Mutating a minibinder against dTDP-4-dehydrorhamnose 3,5-epimerase

The target is dTDP-4-dehydrorhamnose 3,5-epimerase.

Target sequence: MKKIPTIFPEVWIIEPDVFKDERGFFLESYSIKKYKDVGFSWNFIQDNHSKSRKNTIRGLHFQIFPGQVKLVRCTKGQIWDIVVDIRENSPNFKKWFGIELTEENFKQILIPVGFAHGFSVLSDFAEIEYKVSSYYDPKLESGIRWNDPDIGVNWKIKNPILSNRDKIMPFLEDFLKEYKNPFG

Starting binder sequence: SLEDQKWQAEFNLGQAQDTLSIMQSVSQQVEDMVSDEKAEMKRLGDTSGKAKNKLRSFQDRAVELEGYVAEGEADVAAADAALQAVRAKL

Predicted starting complex, target first:
Amino acid sequence: MKKIPTIFPEVWIIEPDVFKDERGFFLESYSIKKYKDVGFSWNFIQDNHSKSRKNTIRGLHFQIFPGQVKLVRCTKGQIWDIVVDIRENSPNFKKWFGIELTEENFKQILIPVGFAHGFSVLSDFAEIEYKVSSYYDPKLESGIRWNDPDIGVNWKIKNPILSNRDKIMPFLEDFLKEYKNPFG
Amino acid sequence: SLEDQKWQAEFNLGQAQDTLSIMQSVSQQVEDMVSDEKAEMKRLGDTSGKAKNKLRSFQDRAVELEGYVAEGEADVAAADAALQAVRAKL
Repeated sequence: MKKIPTIFPEVWIIEPDVFKDERGFFLESYSIKKYKDVGFSWNFIQDNHSKSRKNTIRGLHFQIFPGQVKLVRCTKGQIWDIVVDIRENSPNFKKWFGIELTEENFKQILIPVGFAHGFSVLSDFAEIEYKVSSYYDPKLESGIRWNDPDIGVNWKIKNPILSNRDKIMPFLEDFLKEYKNPFG
Repeated sequence: SLEDQKWQAEFNLGQAQDTLSIMQSVSQQVEDMVSDEKAEMKRLGDTSGKAKNKLRSFQDRAVELEGYVAEGEADVAAADAALQAVRAKL
């Protein structure tokens, strides 16, 4: 298992060991011991699964304090996975990073508290599975608008399909005016 | 078997190529961030004392980013070496 750095010192790409032959593949998609051995001591307590059609954008999402650490992988198709640093006092505030997660590359992204998460679907459909460090709580669920011009995410798609909720999320600056210290 | 070894080698090659591409992209982004921070440091150094505190902050961040570039360059070199080793087995 390998760790690959990103532009954010807190955000890591994970490359699991994958064993392939003519029948297909096998991997340990998560191992609490192996992940702790490389410095990831989070207790993931809930797994989520979604399926989305081509040109879907989901995001940008986060939970406010205590927040959620996320470990994300794509099990079918291909997504462009996006993280945005939304910590107001971070030197990387408003910067974003993207990576392709696919059923073929087996890569995962570890996203700590303080980052907003989203993705766009590049294939005809995609399924993702992700682990979280705290339960879904609709009172803590929050988001910022996918097309915030101050962030400037390139989603790699045209004519995005979004939920009504995602279309009307606040711009980051407006969110921070209304909510101080969202991660405590 | 040899066929299983071929499947694994071809997969490892694809993974190494993907990883190299990712590391090259990250390294380029960090270099751009360092360049931007250095330009901002120079601009702020021409302003009043209140900007001097911001200048120190940008200087610290530029040093940190230069460290990330050095790590990225080492990671790219390691990924390229791994790619060449996989190719030698095909």

All structures and binding effects described here are predicted by computation, not measured in the laboratory.

1. The first mutant changes methionine 23 to glutamate. Met23, in the binder's first helix, rests against Ile4 on a target strand. The change greatly decreases predicted affinity, and the starting design remains the running best. No reliable pose emerges for the mutant. A likely reason is that a carboxylate pressed against a hydrocarbon side chain gives up water without gaining a polar partner.

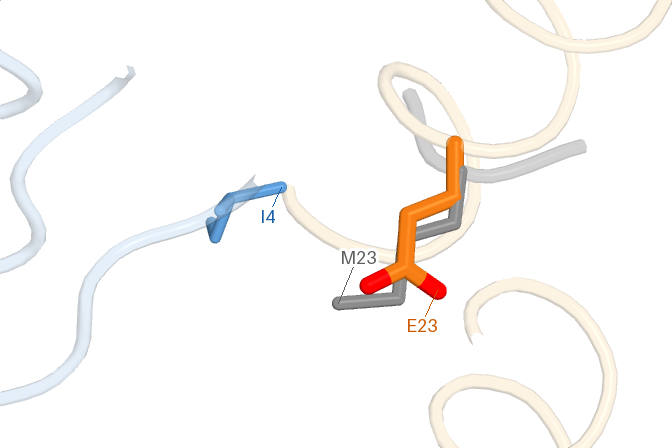
Methionine 23 to glutamate beside target Ile4, with the old side chain in gray, the new one in orange and the target in blue. Only one of the repeated predictions is pictured each time, with dashes for its possible hydrogen bonds; some don't hold up in repeat predictions, and the text doesn't count them.

2. This mutant combines tryptophan 7 to histidine with valine 26 to glutamine, both in the first helix. Trp7 lies against the target's loop residues Asp21 and Glu22, while Val26 meets its Thr6, Ile7 and Phe97. Checked in silico, the pair looks like a downgrade and is dropped. The binder's placement becomes uncertain. Histidine offers a smaller ring, and glutamine brings an amide to a largely nonpolar patch, so either could be responsible.

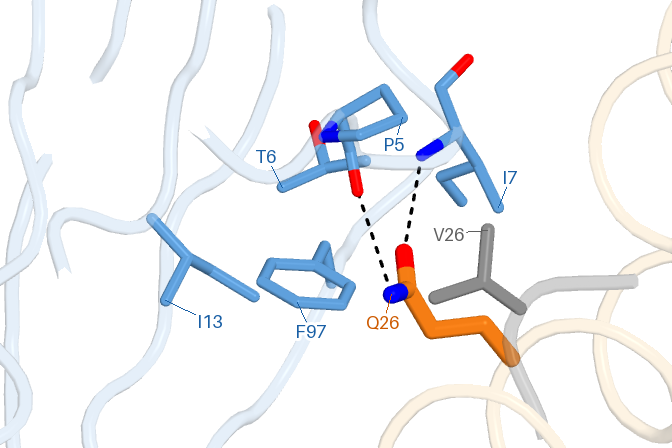
Valine 26 to glutamine near target Thr6, Ile7 and Phe97.

3. Aspartate 4 to histidine is paired with isoleucine 22 to asparagine. In the first helix, Asp4 touches the target's similarly charged Asp21, and Ile22 packs against its Ile99 and Lys107. The mutant is predicted to be strongly affinity-enhancing and becomes the running best, carrying both mutations forward. His4 contacts target Asp21 and Glu22 and hydrogen-bonds to the latter, whereas Asn22 only grazes its neighbors. The binder's Gln15 stops packing against target Asn105, but in the second helix Ser57, Phe58 and Arg61 gain contacts with target Pro91, Lys95 and Pro9, respectively. Relief of charge repulsion is a plausible explanation, although this mutant alone cannot separate the two mutations.

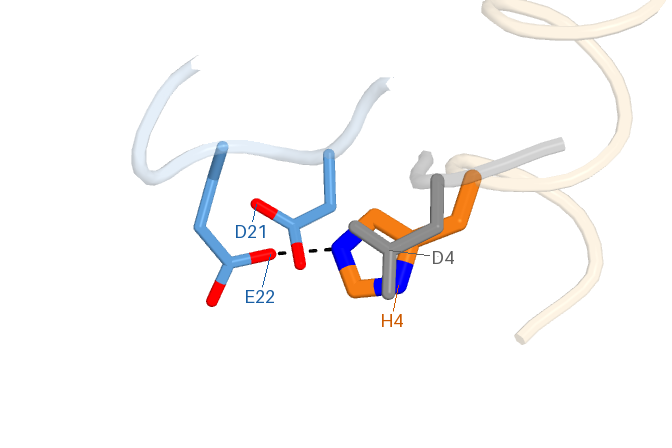
Aspartate 4 to histidine beside target Asp21 and Glu22.

4. The next mutation is tryptophan 7 to arginine, replacing the ring that lies against target Asp21 and Glu22. When it is modeled, the complex is greatly destabilized, so Trp7 stays. The mutant has no dependable pose. A positive charge might seem suited to two acidic residues, but the loop apparently gains more from a broad, rigid surface than from a flexible, charged one.

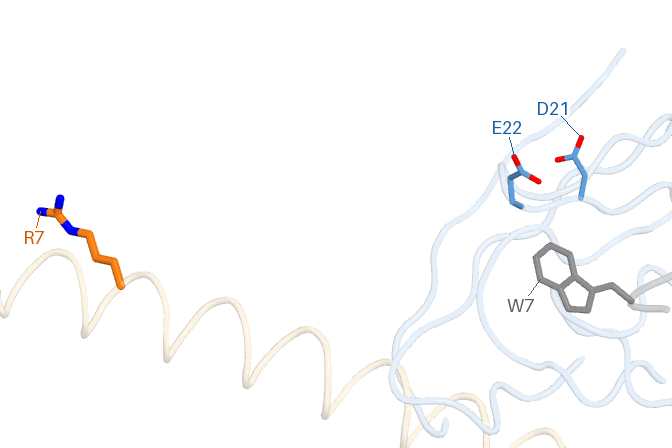
Tryptophan 7 to arginine near target Asp21 and Glu22, with the mutant laid onto the earlier design's pose.

5. In the second helix, the mutation is arginine 61 to tyrosine. Arg61 hydrogen-bonds to the backbone of target Thr6 and touches Pro9. The change leaves predicted affinity about the same and is not kept. Tyr61 preserves the hydrogen bond and packs against target Ile7, Phe8 and Pro9. Elsewhere, the binder's Met33, Ser57 and Phe58 lose their contacts with target Ile7, Pro91 and Lys95, respectively, which may cancel the local gain.

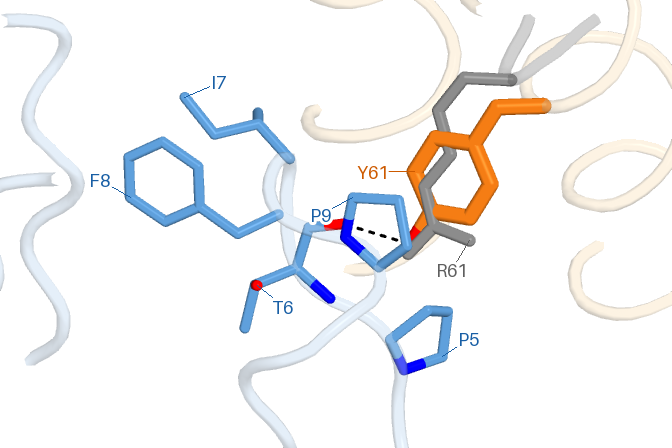
Arginine 61 to tyrosine beside the target segment from Pro5 to Pro9.

6. This mutant changes aspartate 75 to phenylalanine. Asp75, farther along the second helix, forms a salt bridge with Lys2 on a target strand. In silico, this looks like a large downgrade from the running best and is discarded. Phe75 finds no lasting contact, and the binder shifts on the target. The charge pair, which phenylalanine cannot make, probably helps hold the helix in position.

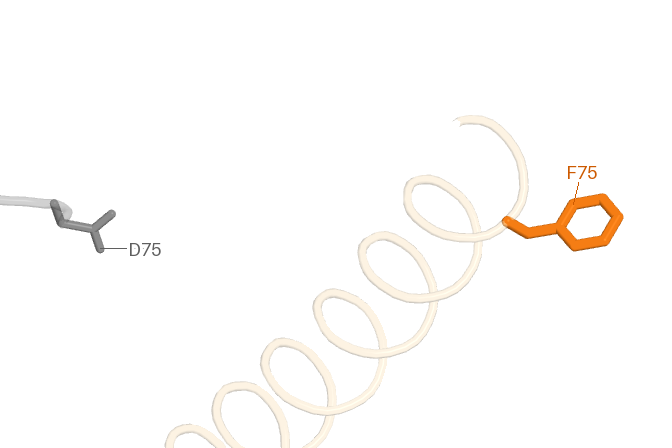
Aspartate 75 to phenylalanine, with the earlier binder laid onto the mutant's pose and no target residue near enough to draw.

7. Lysine 6 to glutamate accompanies phenylalanine 58 to tyrosine. Lys6, in the first helix, has no persistent target contact, while Phe58 packs against target Pro91 and Lys95. The mutant is classed as affinity-neutral by prediction, and the running best stands. Glu6 also stays clear of the target. Tyr58 retains the ring's packing and adds a hydrogen bond to the Pro91 backbone. That bond may do little more than repay the cost of taking the hydroxyl out of water.

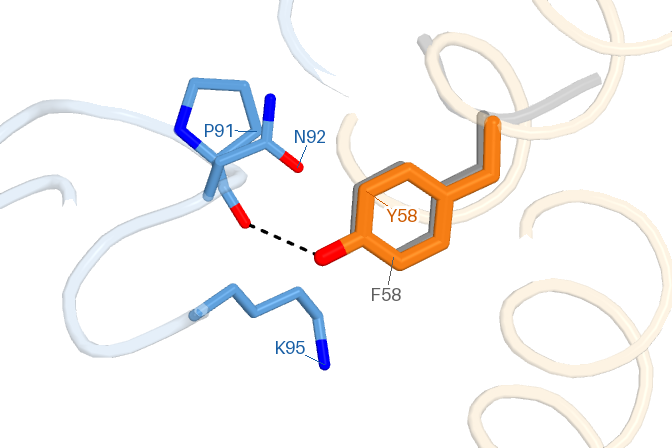
Phenylalanine 58 to tyrosine near target Pro91, Asn92 and Lys95.

8. Here tryptophan 7 to arginine is combined with phenylalanine 58 to tyrosine. The old rings cover separate patches, Trp7 at target Asp21 and Glu22, and Phe58 at target Pro91 and Lys95. The modeled complex is greatly destabilized, and neither mutation is kept. No convincing pose is found. Because Arg7 does similar harm alone and Tyr58 is tolerated in mutant 7, the loss of tryptophan is the likely cause.

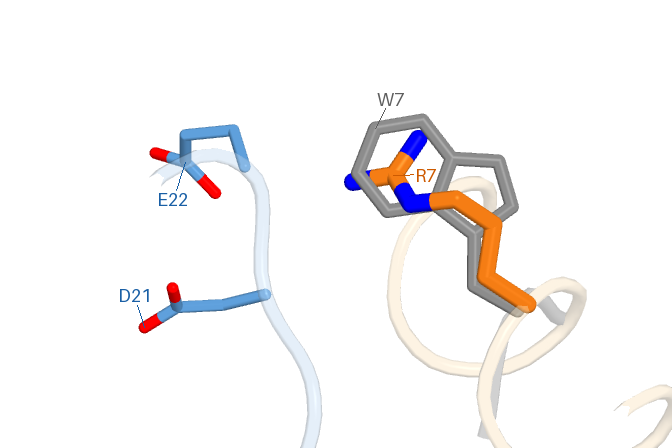
Tryptophan 7 to arginine beside target Asp21 and Glu22.

9. Methionine 23 to histidine is tested together with phenylalanine 58 to tyrosine. In the running best, Met23 touches target Ile4 and Pro5, and Phe58 touches target Pro91 and Lys95. The changes sharply decrease predicted affinity and are set aside. The binder moves, and neither new residue holds a steady contact. Its Trp7 also leaves target Asp21 and Glu22, and its Met33 leaves target Ile7. Given the earlier tolerance of Tyr58, suspicion falls on His23, which, like glutamate, puts polar atoms against a nonpolar strand surface.

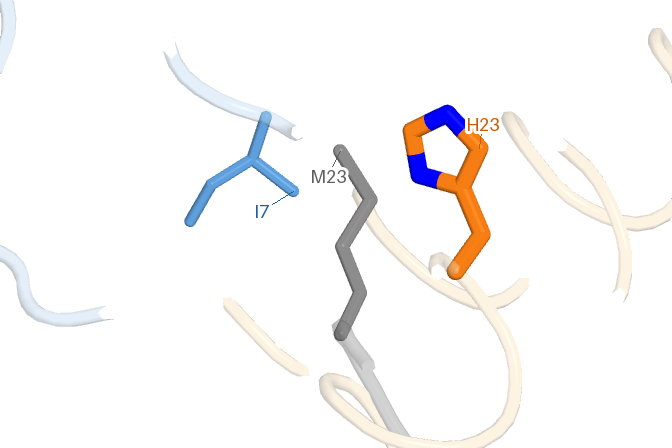
Methionine 23 to histidine, with target Ile7 drawn and the earlier binder laid onto the mutant's pose.

10. This mutant joins glutamine 29 to methionine with arginine 61 to isoleucine. Gln29, in the first helix, touches target Ile7, while Arg61 bonds to the Thr6 backbone and touches Pro9. Checked computationally, the pair looks like a large downgrade and is not retained. Met29 still meets Ile7 and Ile61 still meets Pro9, but the hydrogen bond disappears, as does the contact between binder Met23 and target Pro5. Isoleucine's lack of a hydrogen-bonding side chain may explain the decline, though a contribution from Met29 cannot be excluded.

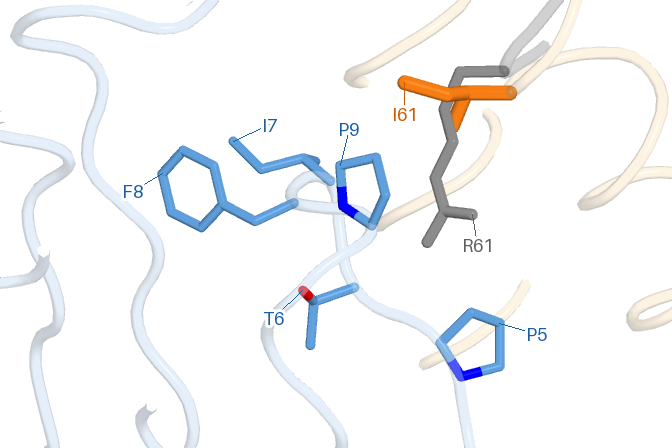
Arginine 61 to isoleucine beside the target segment from Pro5 to Pro9.

11. The next mutation is lysine 54 to tryptophan. Lys54, in the second helix, leans on Pro91 in a target loop. The prediction is strongly affinity-reducing, so the running best is unchanged. The mutant cannot be placed with confidence. Aromatic rings often pack well on proline, and although tryptophan may be too bulky here, the contacts do not establish a cause.

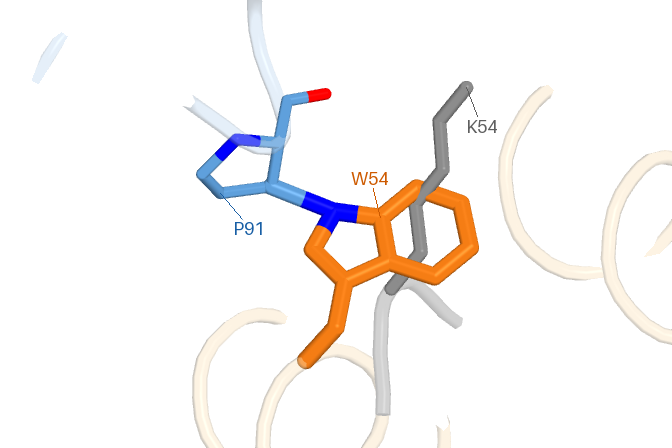
Lysine 54 to tryptophan beside target Pro91.

12. Serine 57 to alanine is paired with arginine 61 to histidine. Ser57 touches target Pro91, and Arg61 engages target Thr6 and Pro9. When the pair is modeled, the complex is essentially unaffected, and neither mutation is adopted. Ala57 keeps the Pro91 contact. His61 keeps both the Thr6 backbone hydrogen bond and the Pro9 contact and also reaches target Ile7, which the binder's Met33 no longer touches. Together with Tyr61, this suggests that hydrogen bonding matters more at this position than arginine's charge.

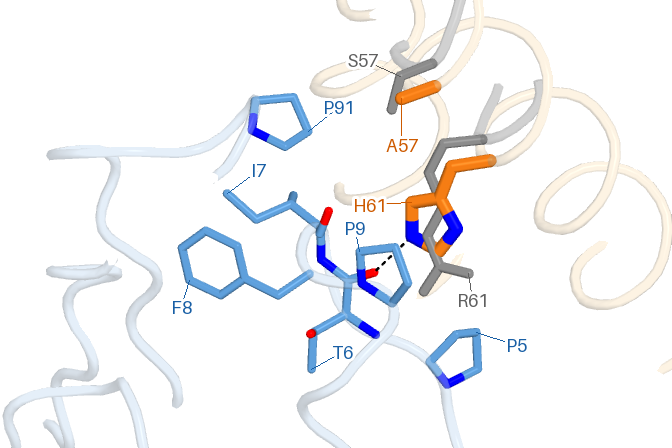
Arginine 61 to histidine and serine 57 to alanine, near target Pro5 through Pro9 and Pro91.

13. This mutant changes serine 57 to tryptophan, enlarging a small residue that touches target Pro91. The change has little effect on predicted affinity, and Ser57 is retained. Trp57 spreads across target Pro9, Pro91 and Asn92. The position evidently has room for a large ring, but the contacts do not explain why the extra packing brings no benefit.

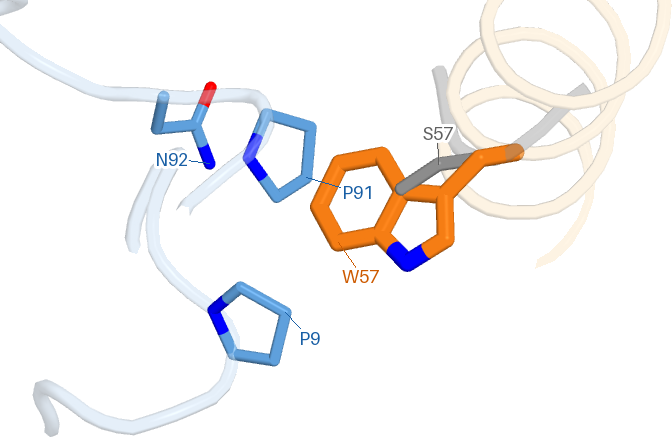
Serine 57 to tryptophan near target Pro9, Pro91 and Asn92.

14. The mutation here is asparagine 22 to isoleucine, restoring the starting residue. Asn22 makes only glancing contact with target Ile99 and Lys107. In silico, this looks like an upgrade, and the mutant becomes the running best. Ile22 packs against target Ile4, Ile99 and Lys107. Its branched hydrocarbon probably suits the two isoleucines and the lysine's nonpolar stem better than an amide does. With position 22 restored, the predicted gain over the starting design can be assigned to His4.

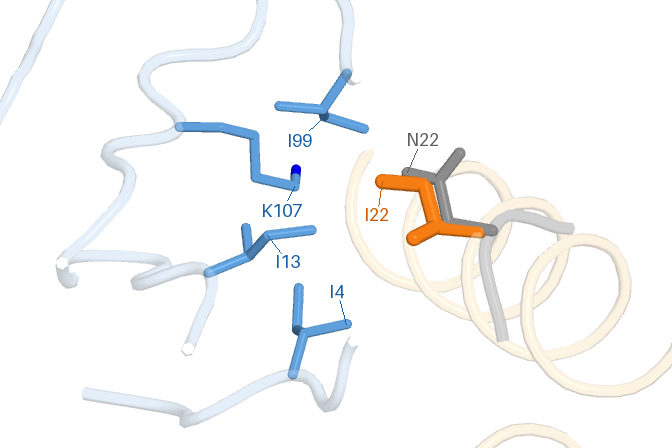
Asparagine 22 to isoleucine among target Ile4, Ile13, Ile99 and Lys107.

15. Aspartate 18 to glycine is combined with aspartate 75 to glutamate. Asp18, in the first helix, forms a salt bridge with target Lys107, and Asp75 forms one with target Lys2. The computed classification is affinity-neutral, and neither mutation is carried forward. Gly18 has no stable target contact, while Glu75 maintains the bridge to Lys2. The Lys107 bridge therefore seems dispensable, at least in this combination, and position 75 appears to accept either acid.

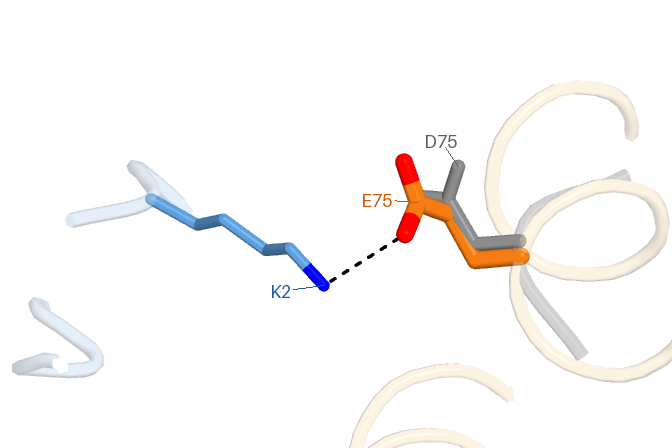
Aspartate 75 to glutamate beside target Lys2.

16. This mutant pairs tryptophan 7 to asparagine with valine 26 to leucine. Trp7 covers target Asp21 and Glu22, and Val26 sits against target Thr6, Ile7 and Phe97. When modeled, the complex is greatly destabilized, so the running best stands. Asn7 makes no sustained contact, and Leu26 keeps Thr6 and Phe97 but loses Ile7. The binder's Ile22, Met23 and Phe58 also separate from target Ile99, Pro5 and Lys95, respectively. Losing the large ring fits the other results at position 7, but the longer leucine may also disturb neighboring packing.

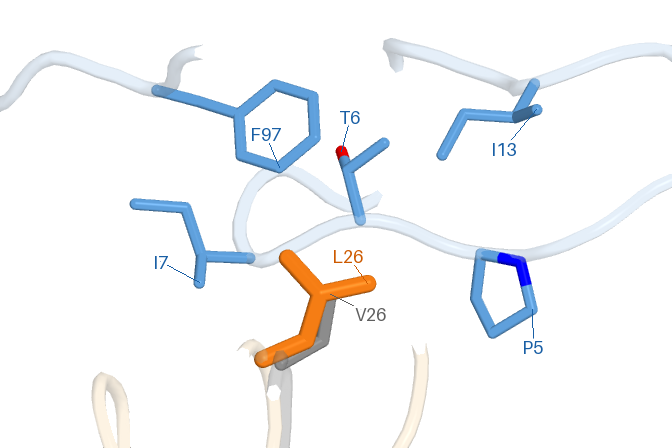
Valine 26 to leucine near target Thr6, Ile7 and Phe97.

The best design overall is mutant 14. It differs from the start only by aspartate 4 to histidine, is predicted to bind far better, and has a confidently modeled interface.

Final binder sequence: SLEHQKWQAEFNLGQAQDTLSIMQSVSQQVEDMVSDEKAEMKRLGDTSGKAKNKLRSFQDRAVELEGYVAEGEADVAAADAALQAVRAKL

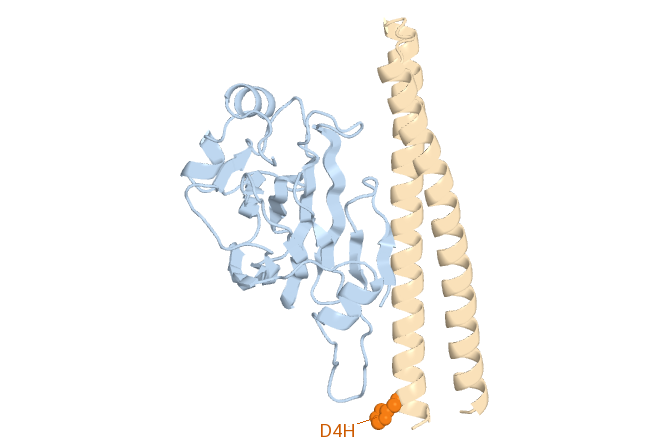
The whole final complex, with the target in pale blue, the binder in pale orange and the changed side chain as orange spheres.

The predictions favor a first helix that presents histidine at position 4 and tryptophan at position 7 to the target's acidic Asp21 and Glu22. Farther along, they favor nonpolar side chains, with Ile22 and Met23 against the patch formed by target Ile4, Pro5 and Ile99. Val26 against target Ile7 and Phe97 is also worth keeping, although it is never mutated alone. Several untested contacts complete the modeled interface: binder Gln8 bonds to the backbone of target Val18 and Lys20, Phe11 packs against those residues and Phe106, Gln15 bonds to the Asn105 backbone, and Thr19 bonds to Glu15.

In the second helix, the predictions favor an acid at position 75 for target Lys2, a side chain at position 61 that can hydrogen-bond to the Thr6 backbone, and lysine at position 54 beside Pro91. Position 57 tolerates small or large residues, and position 58 appears to accept phenylalanine or tyrosine. The models argue against aspartate at position 4, replacement of Trp7, polar residues at positions 22 and 23, tryptophan at position 54 and phenylalanine at position 75.